Side-chain edits in a minibinder against a Bacillales transcriptional regulatory protein

The target was a transcriptional regulatory protein from Bacillales.

Target sequence: MNVLITEDDFRVAHIHEQFLAGIDGITVIGKTSTCKETLDFVATQQPNLILLDNYMPDGLGIDLIDNIHAISPQIDIILVSAENEMRYFEKALRKGVKGIIIKPATRENFVATIENYVAKQKLLENREVVDQEVIDQFFGTPSTTKPTEFIKGIDPLSLEKVETILKTEQKGITIEAMGKKMKASRTTARRYLEYLVSTEKCYAELAYGIVGRPERHYYYKR

Starting binder sequence: HIPTRREQERIRQNREDRGALEQLNQEIPELEELEANGEITETEAGWLAEFRAMRAKTMRESAAR

Co-folded model of the target and the binder:
């Protein structure tokens, strides 16, 4: 998945790029710092997703959305903005953005937003028709998910996958290895494993590896 | 009062520095907690070092203005 970061401050753009580097299947193909640069980039490159800042030297990102879609209607947009007014949020929803992140972004919220978007795109892949189950998964209908798990950024299907992986790892697993098996970021893998520790379904111990400092290993509690 | 061009540039730079420092001051403590708990990876330790350097540079340049 090809991602464009539109952010006028190179320090913030770099931090967001680092957050994305931990997500499997993401490629940052460019960084732009103005509305004009962004439109020029879109006209010559085909990003799948734009992480779009609102405040730029030459205009507002939210006003740029229609121009981006006029060039390529298939490009998805996630707004990353310091703006917290309800009118801004409502306007963004009407523009059809796929997510909104309020700055300063925590790593967890940023990664969770991107991974949720990626999961929804995967849900739609290789389908000619849609049924109500797919629609409900895409929109996250509450009747199928426990509220506490969902509030903590825990998807029950992903949690079941993590538990299954833990059961097969008799010598324990690191956060890094769990992330690779989940095809998810280290941040997401840590969130799931620590949730399972908090519910006493697994425990963690420091263990010395072959190389480097001791690493935290997670073990399924039988 | 209408700010001079130099004053406008100073105000913009200070606003940008504040935004970057807010982001760094949010992320750095999270990485430091991972380090303290023995959970930090080599990759994340590299990010922590880089973000600390970025914060220090930003603070020095802001103070010099």
């Amino acid at each position: 998945m090809n991602v464009l970061i539109t952010e006028d401050d190179f320090r913030v753009a770099h931090i967001h790029e680092q957050f994305l580097a931990g997500i499997d299947g993401i490629t940052v193909i460019g960084k732009t710092s103005t509305c004009k640069e962004t439109l020029d980039f879109v006209a010559t490159q085909q990003p799948n997703l734009i992480l779009l800042d609102n405040y730029m030297p030459d205009g507002l990102g939210i006003d740029l959305i229609d121009n981006i879609h006029a060039i390529s209607p298939q490009i998805d947009i996630i707004l990353v903005s310091a703006e917290n007014e309800m009118r801004y949020f409502e306007k963004a929803l009407r523009k059809g953005v796929k997510g909104i992140i309020i700055k300063p972004a925590t790593r967890e919220n940023f990664v969770a937003t991107i991974e949720n978007y990626v999961a929804k795109q995967k849900l739609l892949e290789n389908r000619e028709v849609v049924d109500q189950e797919v629609i409900d998964q895409f929109f996250g209908t509450p009747s199928t998910t426990k509220p506490t798990e969902f509030i903590k950024g825990i998807d029950p299907l992903s949690l079941e996958k993590v538990e299954t992986i833990l059961k097969t790892e008799q010598k324990g697993i690191t956060i890094e290895a769990m992330g690779k098996k989940m095809k998810a970021s280290r941040t997401t893998a840590r969130r799931y494993l620590e949730y399972l520790v908090s519910t006493e379904k697994c425990y963690a111990e420091l263990a010395y590896g072959i190389v480097g400092r001791p690493e935290r290993h997670y073990y399924y509690k039988r | 009062h209408i700010p001079t061009r130099r004053e406008q540039e100073r105000i913009r730079q200070n606003r940008e520095d504040r935004g970057a420092l807010e982001q760094l001051n949010q992320e750095i403590p999270e990485l430091e907690e991972l380090e303290a708990n023995g959970e930090i990876t080599e990759t994340e330790a590299g990010w922590l070092a880089e973000f600390r350097a970025m914060r220090a540079k930003t603070m020095r340049e802001s103070a010099a203005r």

All structures and changes in binding described here were computed predictions rather than measurements.

The first mutant carried Phe51→Glu, in the binder's second helix. One would expect it to bind far more weakly than the starting design. Phe51 had rested against the target's Ile15 and Gln18, whereas the mutant could not be placed reliably on the target. A charged carboxylate was probably a poor substitute for a ring covering nonpolar surface, and Phe51 was retained.

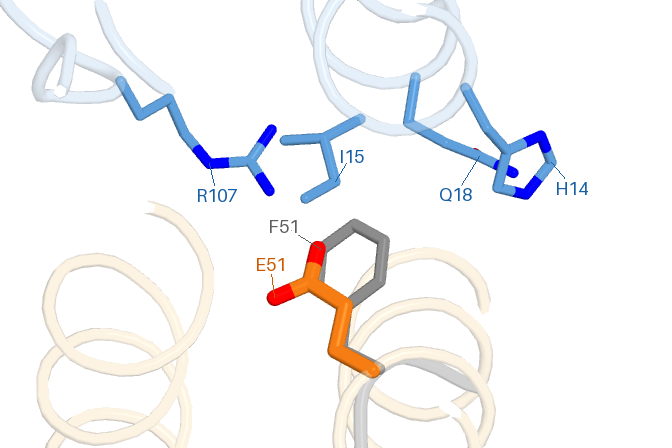
Phe51→Glu laid onto the earlier pose, with the old side chain in gray, the new one in orange and the target's His14, Ile15, Gln18 and Arg107 in blue. Here and below, any dashes link polar atoms that lie close in one sampled model; some don't hold up in repeat predictions, and the text doesn't count them.

The second mutant carried Asp17→Tyr, in the first helix. The predicted verdict was greatly reduced binding. Asp17 had formed a salt bridge with the target's Arg11, and with tyrosine no dependable complex emerged. Losing the charge pair, adding a bulky ring, or both could have been responsible. The edit was dropped.

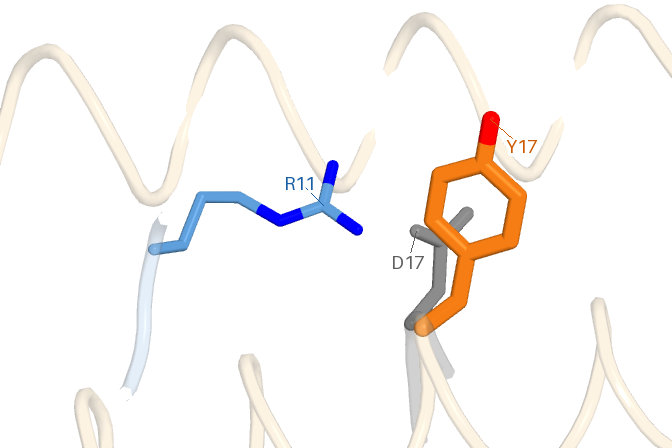
Asp17→Tyr beside the target's Arg11.

With Thr58→Gln, in the second helix, the computed affinity fell sharply. Thr58 had made a hydrogen bond to the target's Arg11, and the mutant's position on the target was uncertain. Glutamine can also form hydrogen bonds, so the short reach of threonine may have mattered as much as its polarity. The starting design remained the best design so far.

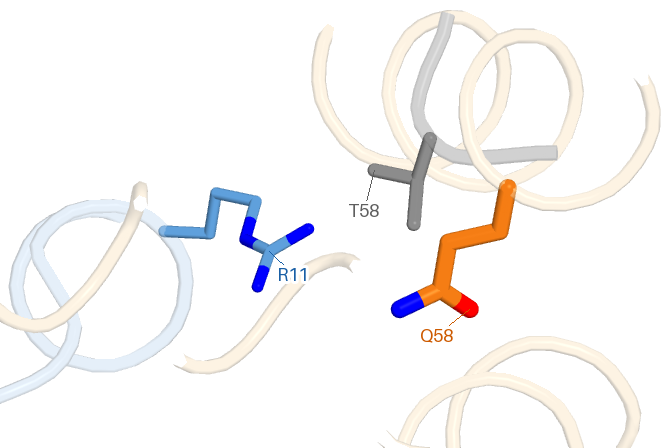
Thr58→Gln laid onto the earlier pose, with the target's Arg11.

The short version for Glu16→Leu, in the first helix, was much better predicted binding. Glu16 had held its negative charge close to the target's Asp8 and Asp9. Leucine lay against Asp9 and preserved the backbone hydrogen bond to the target's Arg11. Relief of repulsion between like charges was the likely benefit, perhaps helped by the new packing. This mutant became the best design so far.

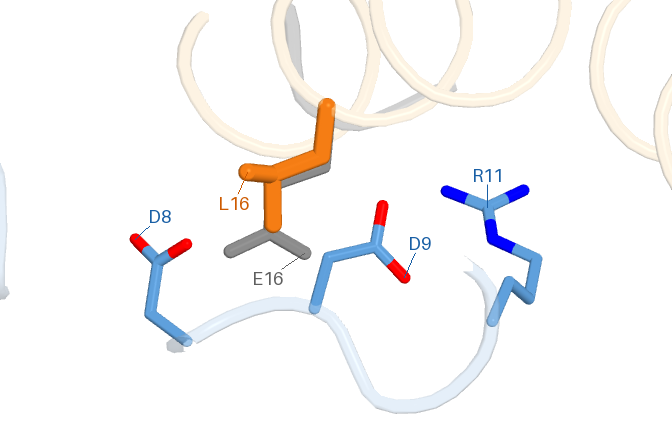
Glu16→Leu with the target's Asp8, Asp9 and Arg11.

The next mutant combined Arg12→Tyr, Glu22→Ala and Gln26→Val in the first helix with Phe51→Trp in the second. If these edits were made, binding would be expected to improve. Arg12 had only grazed the target's Asp8 and Pro57, whereas tyrosine made a hydrogen bond to Asp8. Ala22 kept the contact with the target's Pro104, and Val26 touched that proline as well as the target's Thr106, the old partner of Gln26. Trp51 set a larger ring against the target's Ile15 and Gln18.

Elsewhere, the binder's Glu44 gained a salt bridge to the target's Arg107, while the binder's Leu34 and Glu39 lost contacts with the target's C-terminal region. Added nonpolar packing and the new polar contacts may all have helped, but no single edit could be credited. All four were carried forward.

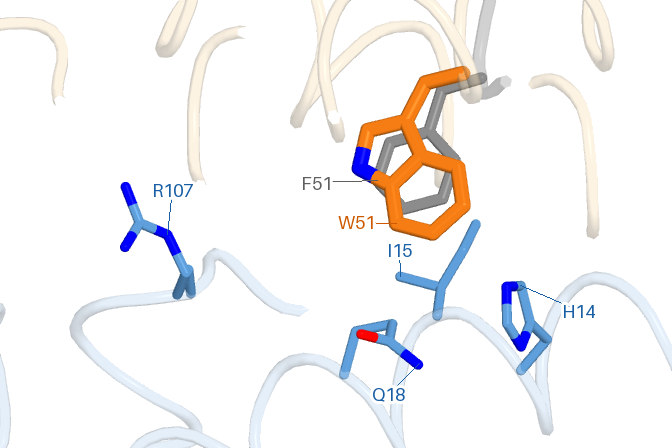
Phe51→Trp with the target's His14, Ile15, Gln18 and Arg107.

For Met54→Trp, in the second helix, the modelled interface was worse than that of the best design so far. Methionine had lain against the target's Arg11, and tryptophan met the target's His14 instead. A flexible chain probably fitted alongside the arginine better than a rigid ring could, and Met54 stayed.

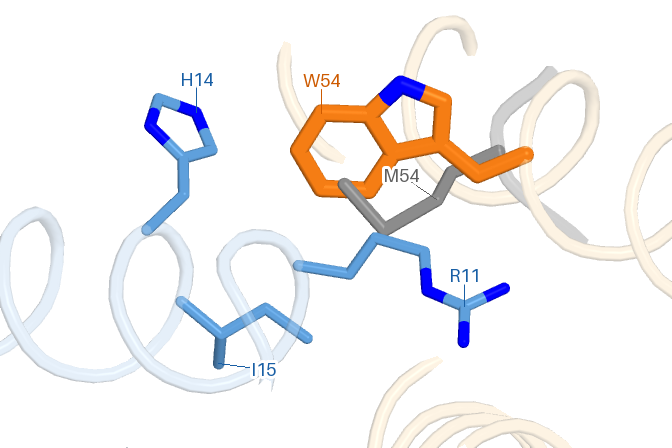
Met54→Trp with the target's Arg11, His14 and Ile15.

Ile40→Met altered the loop between the binder's helices. One would expect this mutant to bind about as tightly as the best design so far. Isoleucine had made no consistent contact, while methionine leaned on the target's Arg213 and formed a backbone hydrogen bond to it. These additions apparently contributed little, and the edit was not kept.

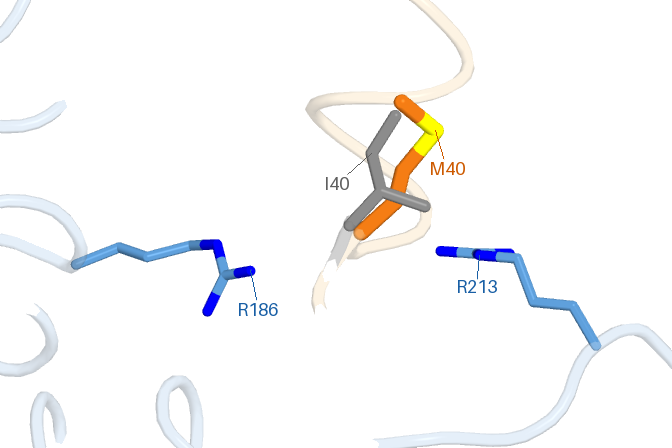
Ile40→Met with the target's Arg186 and Arg213.

The computed verdict on Glu27→Trp, in the first helix, was improved binding. Glutamate had rested against the target's Phe19 and Arg107. Tryptophan spread across the target's Ile15, His16 and Phe19 and made a hydrogen bond to the backbone of its Ala105. An indole offers both a broad nonpolar face and an NH donor, which plausibly suited this meeting of a target helix and loop.

The binder's Glu30 also gained contacts with the target's Thr106 and Arg107, and the binder's Trp47 reached the target's Phe19, although binder residues Leu16, Ala20 and Ala22 lost some packing. This mutant became the best design so far.

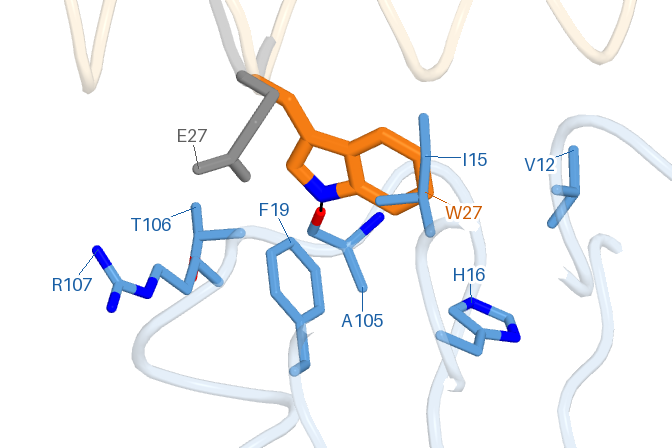
Glu27→Trp among target residues including Ile15, His16, Phe19, Ala105 and Arg107.

With Ala20→Leu, in the first helix, the predicted affinity stayed about where it was. Alanine had only brushed the target's Asp9, Arg11 and Val12, and leucine made fuller contact with Arg11. The binder's Leu16 and Glu39 gained contacts too. The position seemed to have room for a larger side chain without needing one, and Ala20 was retained.

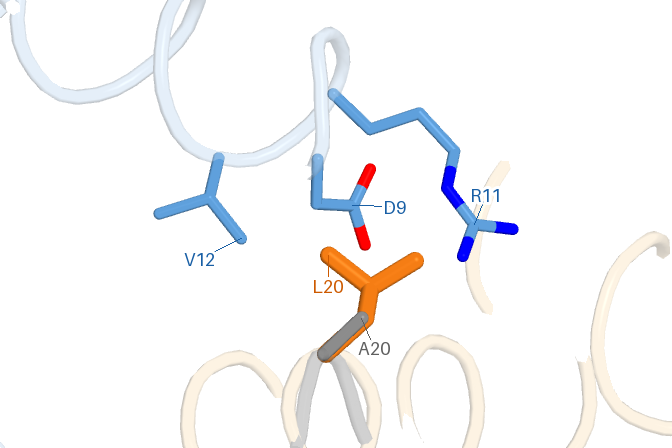
Ala20→Leu with the target's Asp9, Arg11 and Val12, the old binder laid onto the new pose.

For Leu16→Asp, the short version was worse expected binding. By this stage Leu16 lay only lightly against the target's Asp8, Asp9 and Arg11, and aspartate returned a negative charge to the neighborhood of the two acids. New salt bridges from the binder's Glu39, which also approached the target's Glu194, did not compensate. Both acidic residues had now fared worse than leucine at position 16, suggesting that its main virtue was the absence of negative charge. Leu16 stayed.

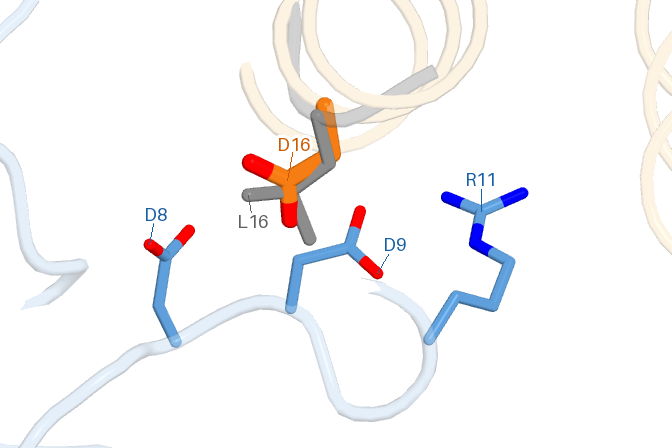
Leu16→Asp with the target's Asp8, Asp9 and Arg11, the old binder laid onto the new pose.

Another mutant joined Gln23→Leu and Asn25→Asp in the first helix to Glu44→Asp and Trp47→Leu in the second. If these edits were made, binding would be expected to suffer. Leu23 touched the target's Val12, Lys103 and Pro104 but lacked glutamine's hydrogen bond to the target backbone at Ala105. Leu47 still met the target's Gln18 but no longer its Phe19. Position 25 had no lasting contact in either form, and Asp44 preserved the salt bridge to the target's Arg107. The losses at binder positions 23 and 47 were thus the likelier causes, though neither was isolated. None of the edits was kept.

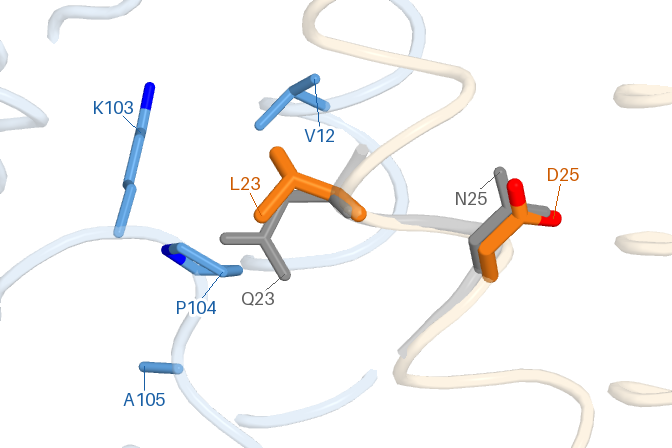
Gln23→Leu and Asn25→Asp with the target's Val12, Lys103, Pro104 and Ala105.

For Ala22→Gly, in the first helix, the modelled interface was about equal to that of the best design so far. Both residues merely skimmed the target's Pro104, and the binder's Trp47 picked up a contact with the target's Arg107. Glycine tends to destabilize helices, but removing the methyl group had no evident cost here. Ala22 remained.

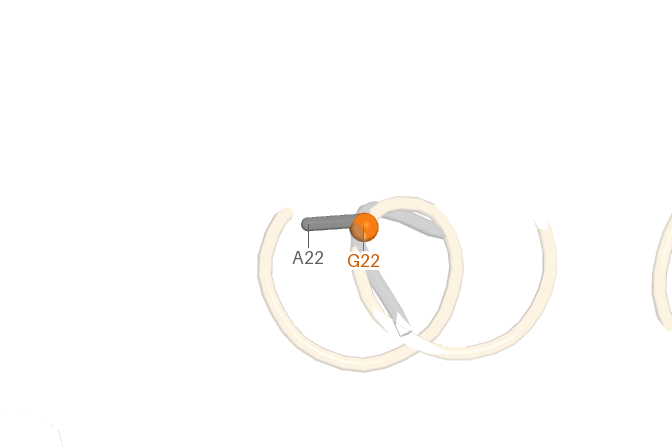
Ala22→Gly, the old binder laid onto the new pose, with no target residue near enough to be drawn.

One would expect the Trp51→Tyr mutant to bind more weakly than the best design so far. In that design, Trp51 covered the target's Ile15 and Phe19 and made a hydrogen bond to its Gln18. Tyrosine kept a bond to Gln18 but lay against the target's His14, Ile15 and Gln18, and the binder shifted. Its Trp27 lost the target's His16 and the bond to Ala105, and its Trp47 lost the target's Phe19, while binder positions 16, 20 and 22 regained packing. The larger ring probably helped to seat the other tryptophans, and Trp51 was retained.

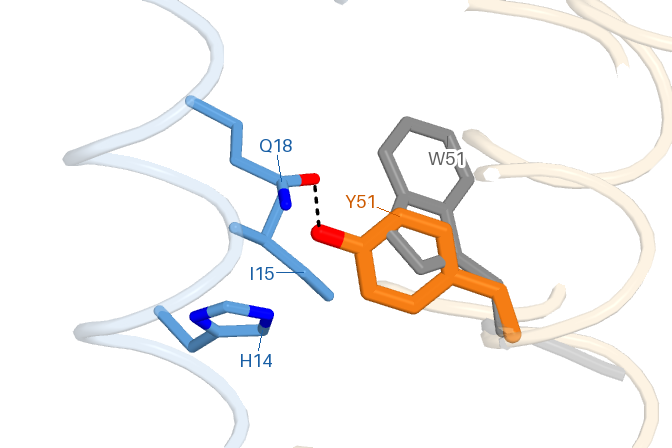
Trp51→Tyr with the target's His14, Ile15 and Gln18, the old binder laid onto the new pose.

The predicted verdict on Val26→Trp, in the first helix, was reduced binding. Valine had sat against the target's Pro104 and Thr106, and tryptophan added the intervening Ala105. However, the binder's Gln23 lost its hydrogen bond to the Ala105 backbone, while gaining contact with the target's Val12. The bulky ring may have displaced a polar interaction worth more than the added packing. Val26 stayed.

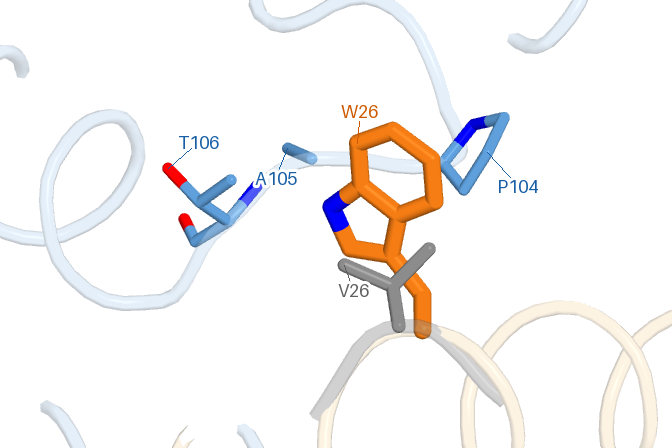
Val26→Trp with the target's Pro104, Ala105 and Thr106.

With Gln23→Tyr, Leu24→Lys and Leu34→Glu in the first helix and Trp51→Val in the second, the computed affinity fell steeply. Gln23 and Trp51 had been well engaged, whereas Leu24 and Leu34 had only grazed the target's Ile15 and Arg107, respectively. The mutant had no trustworthy placement, so its contacts could not explain the result. Loss of the ring at position 51 was a plausible contributor, given the earlier mutants, but could not be separated from the other edits. All were discarded.

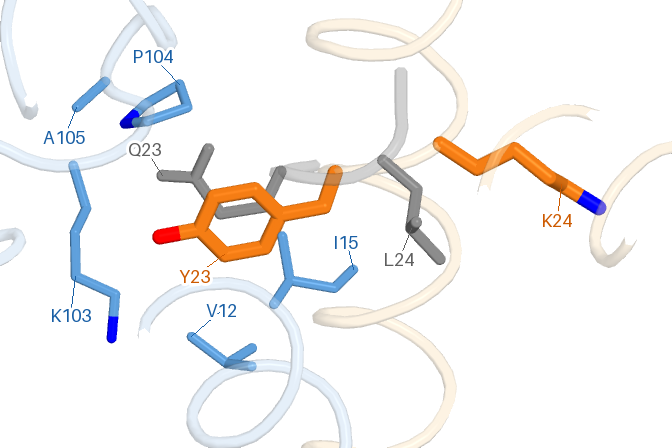
Gln23→Tyr and Leu24→Lys laid onto the earlier pose, with the target's Val12, Ile15, Lys103, Pro104 and Ala105.

The short version for Glu30→Asp, in the first helix, was essentially no predicted change. Glutamate had touched the target's Thr106 and made a hydrogen bond to the backbone of its Arg107, while the shorter aspartate scarcely reached Thr106. Either that bond mattered little or new contacts from the binder's Trp27, Gly38 and Glu39 offset its loss. Glu30 was kept.

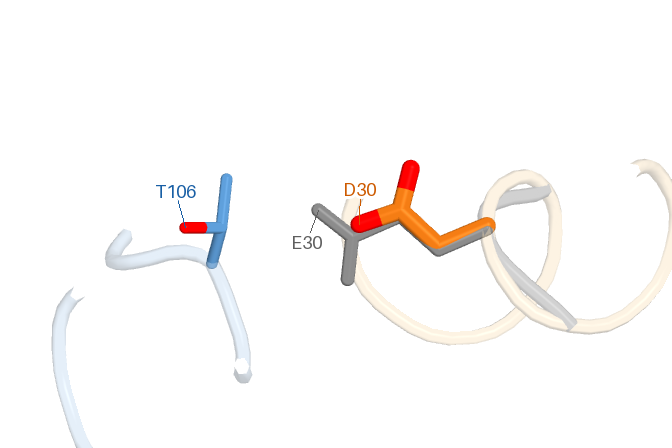
Glu30→Asp with the target's Thr106, the old binder laid onto the new pose.

If Leu24→Phe were made in the first helix, binding would be expected to remain much the same. Leucine had been in marginal contact with the target's Ile15, and phenylalanine settled against both that residue and the target's Arg11. The binder's Ala22 regained the target's Pro104, but the binder's Met54 lost Ile15, so packing may simply have been redistributed. The edit was not carried forward.

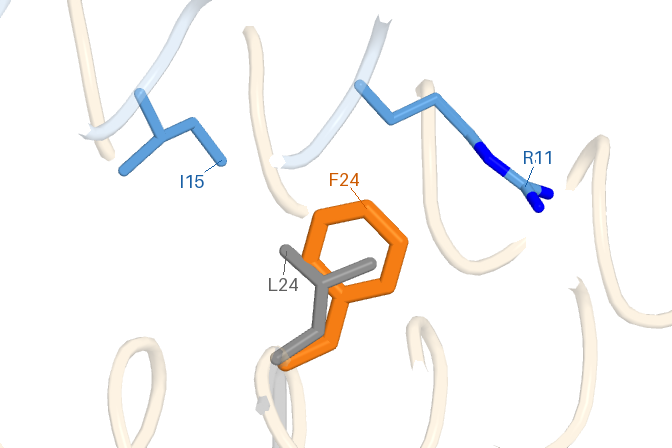
Leu24→Phe with the target's Arg11 and Ile15, the old binder laid onto the new pose.

The best design overall carried Arg12→Tyr, Glu16→Leu, Glu22→Ala, Gln26→Val, Glu27→Trp and Phe51→Trp. It was predicted to bind far better than the starting design, and its interface was modelled with confidence.

Final binder sequence: HIPTRREQERIYQNRLDRGALAQLNVWIPELEELEANGEITETEAGWLAEWRAMRAKTMRESAAR

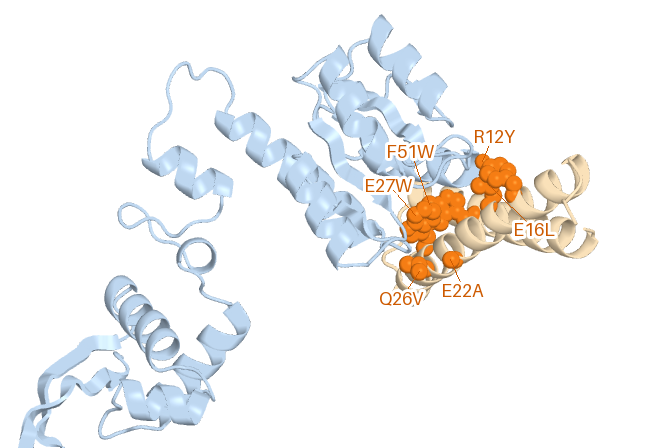
The whole final complex, with the target in pale blue, the binder in pale orange and the side chains that differ from the start as orange spheres.

Taken together, the predictions favored large aromatic side chains over the target helix bearing Ile15, His16, Gln18 and Phe19. The binder's Trp27, Trp47 and Trp51 supplied them, with single edits supporting tryptophan at positions 27 and 51. Around the target's Arg11, they favored a binder with an acidic Asp17, a short hydrogen-bonding Thr58 and a flexible Met54. Beside the target's Asp8 and Asp9, they favored an uncharged residue such as leucine at binder position 16. Along the target loop from Pro104 to Thr106, the preferred binder offered a compact Val26 and a Gln23 able to bond to the backbone. Its Tyr12, Glu44 and Glu50 added polar contacts whose separate worth was not tested.

The predictions disfavored negative charge at binder positions 16 and 51, side chains smaller than tryptophan at 51, tryptophan at 26 or 54, and the larger replacements tried at 17 and 58. Extra contacts from positions 20, 24 and 40 brought no clear benefit, so added bulk was best placed where it could cover the target's nonpolar patch while leaving the surrounding hydrogen bonds intact.